# A nanobody against a *Rhodospirillales* nucleotidyl transferase domain protein

The target was a polymerase nucleotidyl transferase domain-containing protein from *Rhodospirillales*.

Target sequence: MHVDKVLPDELLKPLVSALAPKRVILFGSRARGDAHPDSDWDLLVILDDDAPPERLGWRARHEARKGFHRAVDIVACRESAFRARRDIAGTLPFAADSEGIVVYERE

Starting nanobody, numbered sequentially along the chain: EVQLVESGGGLVQTGDSLRLSCAASGSISSFYFVAWFRQAPGKQRELVARVFSDGRILYADFAKVRFTISRDTAKQTVYLQMSSLRPEDTAVYYCAVYRSNYSYWGQGTQVTVSS

The predicted pose of the binder on its target:
């Protein structure tokens, strides 16, 4: 029996610090279990509805991942947007809700 | 900490059925989901099925007709019922549970399907 981290700390810790997320969800091939070593890390970051607009922007995502040297896609959305789209096939919230692994949740 | 013990593997013939069990040392409801994975020689590990804490189930496409995942929360056990087994199902089957940023894995059980 062994224990693994799902998301590396070198990505998770800076991401939480930079974005102050409500929740971080890993989705895509690494969540489905069909990833190869070079597969992207696909992350949906759920923010409070009152988060400042700049936290959804390119600069915030760049700051969150800048110390991580492998391919990662970070998409951020407000919780209300997540709830509105989680039942709509073809959207990122739907994919995250269907196959995702919650790797961080604020208490 | 959590311990997982898989059982029920073995050598069977094409067309046979087999039930795998995964017994957990803690409450399986405390994990985000419980999953079965498999890995054939020389291949990547692949998801077979998972059951979430709220009861939702996800199957890989190859499994959704022939395999059934279920859980018994009183016994802290998750099952994988496999039917109509084929040689391509030959693999080591692993049970895994997920909580927070961690995954916990058993040692696996060998399933071998002869033609």

All structures and binding outcomes described here were predicted by computation, not measured.

## CDR2 and CDR3 at the target's backbone

The R50W mutant was inferior by the score to the starting design, which served as the running best. In the binder's CDR2, Arg50 had hydrogen-bonded to the backbone of target Ala31 and Glu99. Tryptophan has only one side-chain donor, fixed in a rigid ring, and probably could not bridge both. No reliable pose was found for the complex.

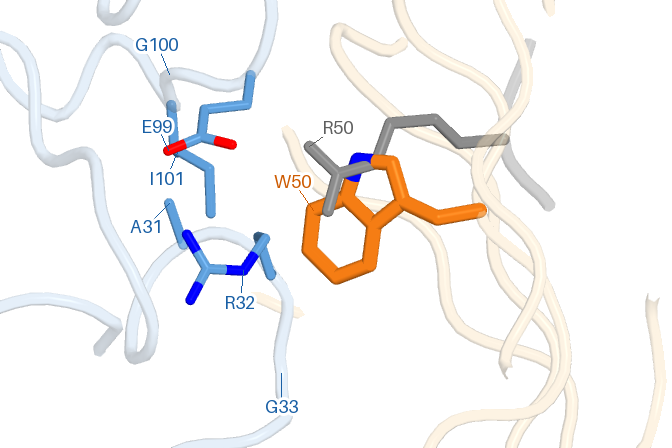
R50W near target Ala31 and Glu99, with the old side chain in gray, the new one in orange and target residues in blue. Dashes in these pictures mark polar contacts in a single prediction; the description keeps to bonds found in a majority of the models.

R50G was also inferior to the running best. Glycine removed the side chain that had reached target Ala31 and Glu99, and the pose again became uncertain. Since glycine adds no bulk, crowding alone seemed unlikely to explain the sensitivity of this position.

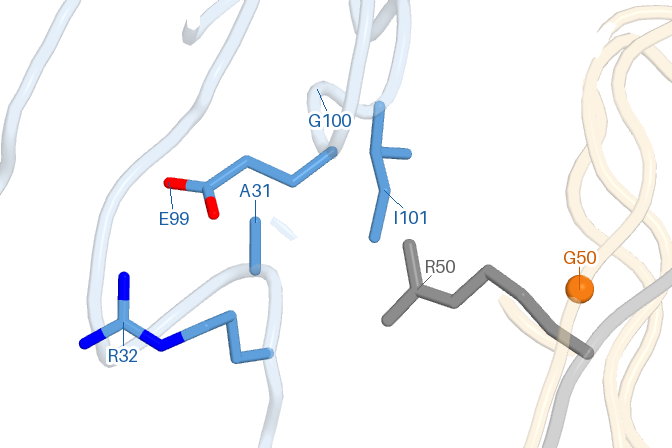
R50G with target Ala31, Glu99 and Ile101.

S103W, in CDR3, came out about level with the running best and was not kept. Like serine, tryptophan paired backbone to backbone with target Asp4, but its ring added no packing. Elsewhere, binder Tyr98 gained a hydrogen bond to the backbone of target Val102, and binder Trp105 gained one to Asp4, while binder Asn101 stopped touching target Leu12. These changes brought no net benefit.

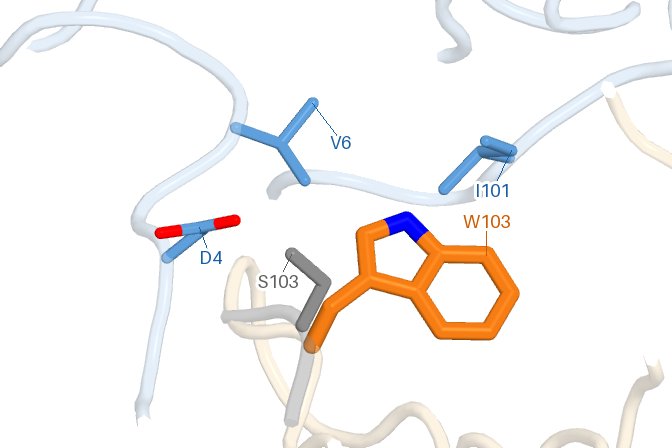
S103W beside target Asp4, Val6 and Ile101.

By the score, R50I was far inferior to the running best. The branched hydrocarbon of isoleucine could donate no hydrogen bonds to target Ala31 or Glu99, and the nanobody could not be placed with confidence.

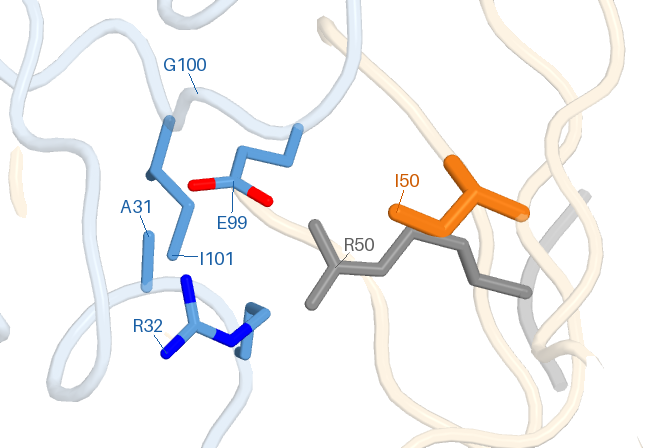
R50I near target Ala31, Arg32 and Glu99.

R50Y proved far inferior as well, with no dependable pose. Tyrosine does carry a donor, but one hydroxyl on a stiff ring was apparently no substitute for arginine's guanidinium group, which can serve several carbonyl oxygens at once.

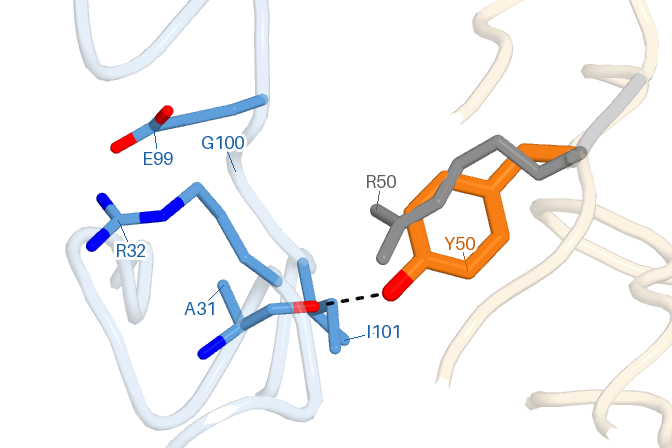
R50Y with target Ala31, Glu99 and Gly100.

The CDR3 mutant N101W was inferior by the score. Binder Asn101 had paired its backbone with target Val6, hydrogen-bonded to the backbone of Leu7, and nestled against Leu7, Leu12 and Val103. Tryptophan gave no trustworthy pose, perhaps because its ring could neither fit that space nor reproduce the bond to Leu7.

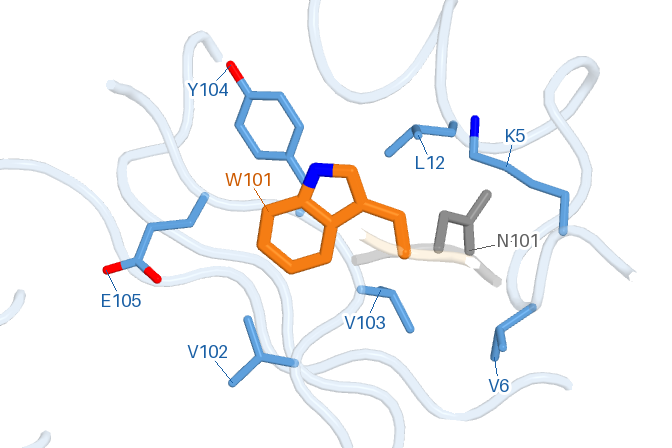
N101W among target Val6, Leu12 and Val103.

Back in CDR2, R50L was far inferior to the running best and left the pose unresolved. Leucine, like isoleucine, had nothing polar to offer the backbone of target Ala31 and Glu99. Lost hydrogen bonding could account for all the substitutions at this position, although the contacts did not explain why tryptophan and glycine cost less.

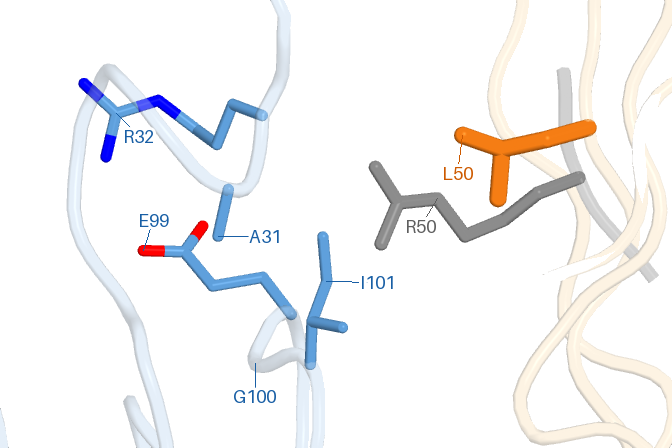
R50L near target Ala31, Glu99 and Ile101.

## Asn101 and the target's N-terminal loop

The score ranked N101S as far inferior to the running best. Serine kept the position small and polar, yet no convincing pose emerged. Its shorter side chain may have been unable both to reach the backbone of target Leu7 and to fill the space beside Leu12 and Val103.

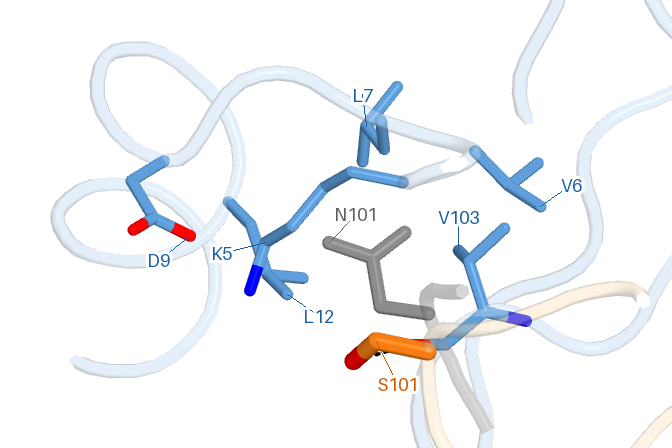
N101S with target Leu7, Leu12 and Val103.

N101K was likewise far inferior, and its placement on the target was uncertain. Lysine can donate hydrogen bonds, but it would have brought a long, charged side chain among the target's nonpolar Leu7, Leu12 and Val103, where burying a charge is likely to be costly.

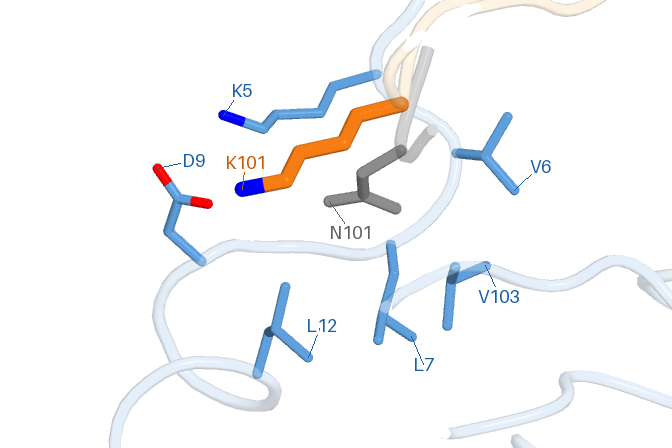
N101K near target Lys5, Leu7 and Leu12.

Next came N101Q, which was far inferior by the score. Glutamine retained asparagine's amide and added just one methylene group, but it too lacked a reliable pose. This suggested that the bond to target Leu7 required an amide at a precise distance from the binder's main chain.

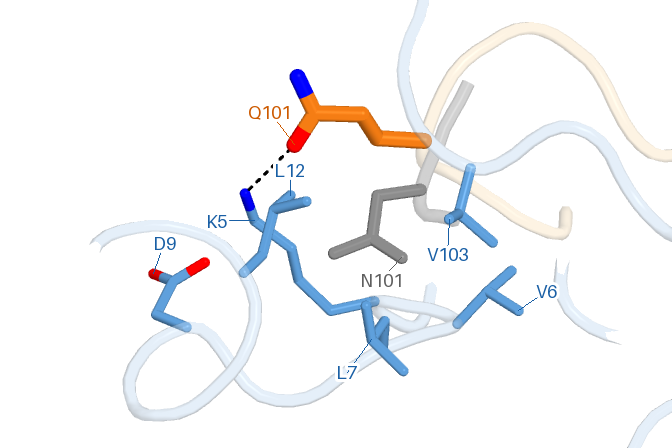
N101Q beside target Val6, Leu7 and Val103.

With N101V, the design was again far inferior to the running best, and the pose was in doubt. Valine was near asparagine in size and might have suited the nonpolar neighbors, but its side chain could not bond to target Leu7. Size, polarity and reach thus appeared to matter together, though the milder penalty for tryptophan went unexplained.

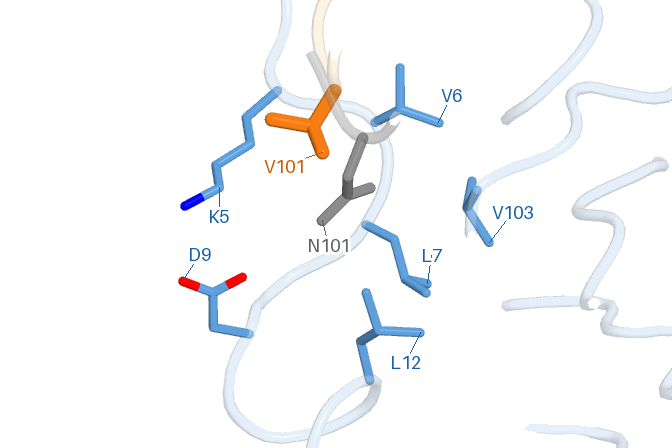
N101V among target Leu7, Leu12 and Val103.

## Arg56 and the helix at target Asp97

R56V, in CDR2, was inferior to the running best by the score. Binder Arg56 had hydrogen-bonded to the backbone of target Asp97, whereas the short, nonpolar valine made no lasting contact with the target.

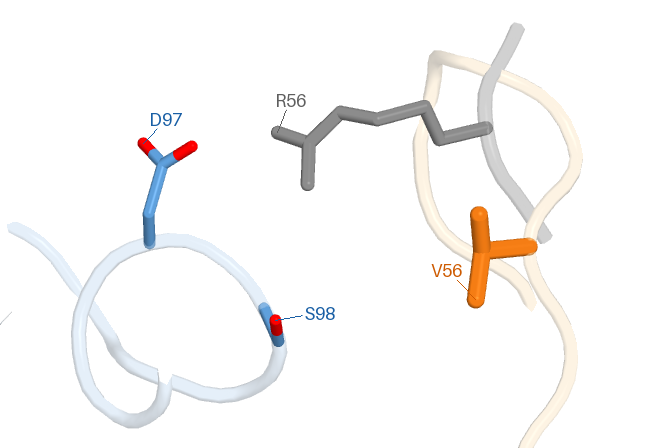
R56V with target Asp97 and Ser98.

R56I was similarly inferior. The extra carbon of isoleucine did not restore a stable contact, and the bond to target Asp97 was again missing. The site seemed to call for a long side chain tipped with a donor. The starting design remained the running best.

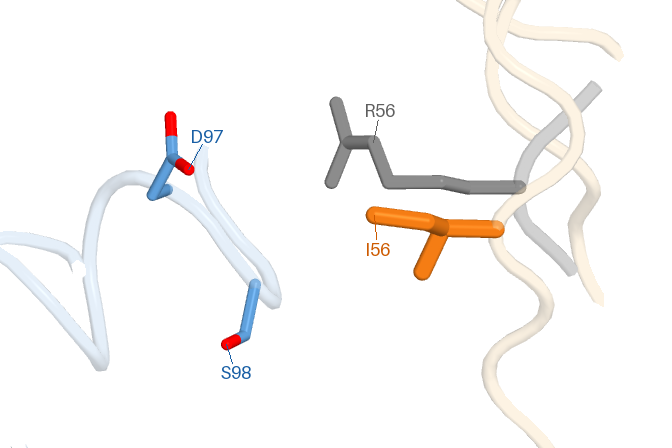
R56I opposite target Asp97 and Ser98.

## Around the target's strands and the Gly100 loop

S103M was superior by the score and became the running best. Methionine preserved the backbone pairing with target Asp4 and added packing against Val6. As with S103W, binder Tyr98 and Trp105 gained hydrogen bonds to target Val102 and Asp4, and binder Asn101 lost touch with Leu12. Binder Arg50 also gave up its bond to target Glu99. Because the tryptophan mutant had gained the same two bonds without benefit, the likelier source of the improvement was methionine's flexible, nonpolar side chain settling on Val6.

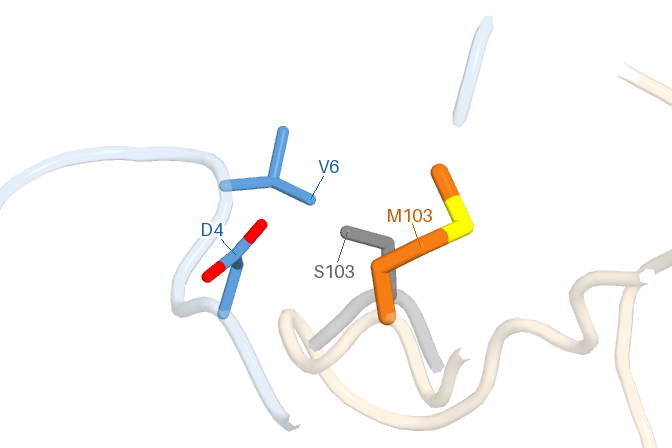
S103M beside target Asp4 and Val6.

Added to S103M, the CDR1 mutation Y32Q was superior to the running best and was carried forward. In that background, binder Tyr32 had rested against target Ile101 and Val102. Glutamine gave up the Ile101 contact but still packed on Val102 and now hydrogen-bonded to its backbone. In the framework, binder Leu47 picked up a contact with target Gly33. The exposed backbone of a strand offers polar partners, which a flexible amide probably used better than the aromatic ring had.

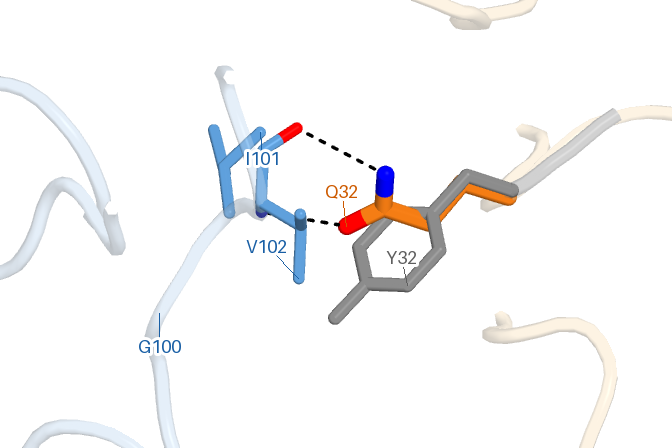
Y32Q with target Gly100, Ile101 and Val102.

F52Y, in CDR2, was superior by the score to that double mutant and replaced it as the running best. Binder Phe52 had only grazed target Ser98, Glu99 and Gly100. Tyrosine hydrogen-bonded to the backbone of Glu99 and Gly100, where a helix gives way to a loop. The ring had apparently been well placed already and lacked only a hydroxyl. The gain came despite the loss of a hydrogen bond between binder Tyr102 and target Lys5.

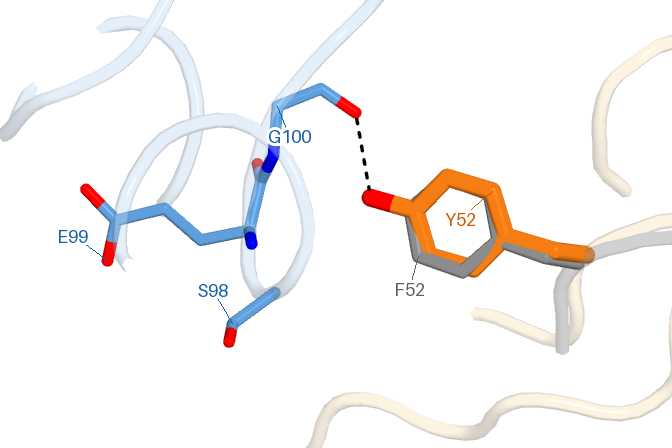
F52Y near target Ser98, Glu99 and Gly100.

The CDR3 mutant Y98R was far inferior by the score, so the running best was retained. Binder Tyr98 had lain against target Val6 and Ile101 while hydrogen-bonding to the backbone of Val102. With arginine, no credible pose was obtained. It could supply donors, but presumably could not replace the aromatic packing, and it would have put a charge between two hydrophobic residues.

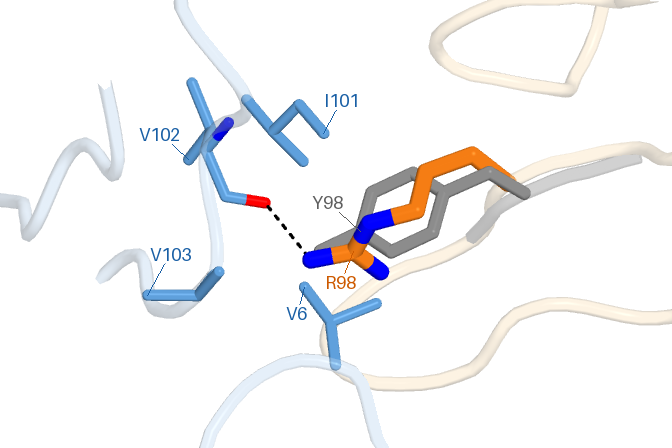
Y98R among target Val6, Ile101 and Val102.

## The assembled interface

The best design overall combined S103M, Y32Q and F52Y. It was far superior to the starting nanobody by the score, and its interface was predicted with confidence. In this model, binder Arg50 once more bonded to both Ala31 and Glu99 of the target.

Final nanobody: EVQLVESGGGLVQTGDSLRLSCAASGSISSFQFVAWFRQAPGKQRELVARVYSDGRILYADFAKVRFTISRDTAKQTVYLQMSSLRPEDTAVYYCAVYRSNYMYWGQGTQVTVSS

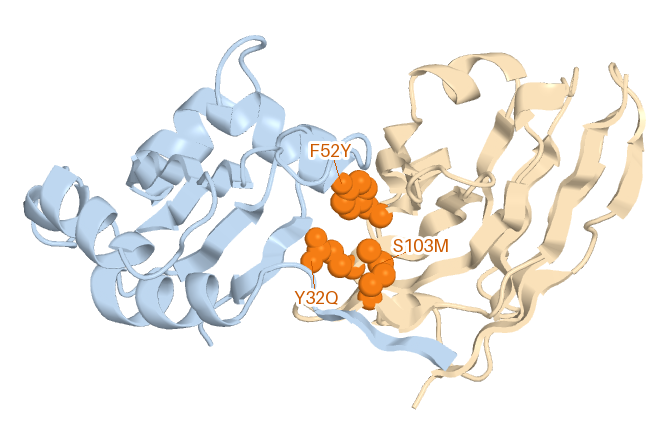
The final complex, with the target in pale blue, the binder in pale orange and the side chains that differ from the start as orange spheres.

## What the target asked of a binder

The predictions favored a binder that satisfied the target's exposed backbone. Main-chain bonds from binder residues 101, 103 and 105 ran along target Val6, Asp4 and His2, with binder Tyr102 and Tyr104 packing on Val3. Side chains supplied further backbone bonds: Arg50 to target Ala31 and Glu99, Arg56 to Asp97, Tyr52 to Glu99 and Gly100, Gln32 to Val102, and Asn101 to Leu7. Binder Arg50 and Asn101 tolerated none of the replacements tried.

Nonpolar packing was favored around target Val6 and Ile101. Binder position 98 preferred tyrosine, which both packed and hydrogen-bonded, and position 103 preferred a flexible methionine that reached Val6. Binder Phe33, which was never varied, also rested on Ile101.

The predictions argued against replacing Arg50 with aliphatic or aromatic residues or glycine, putting short hydrophobic residues at 56, changing the length or chemistry of Asn101, and placing arginine at 98. Bulk alone, as with tryptophan at 103, brought no predicted benefit.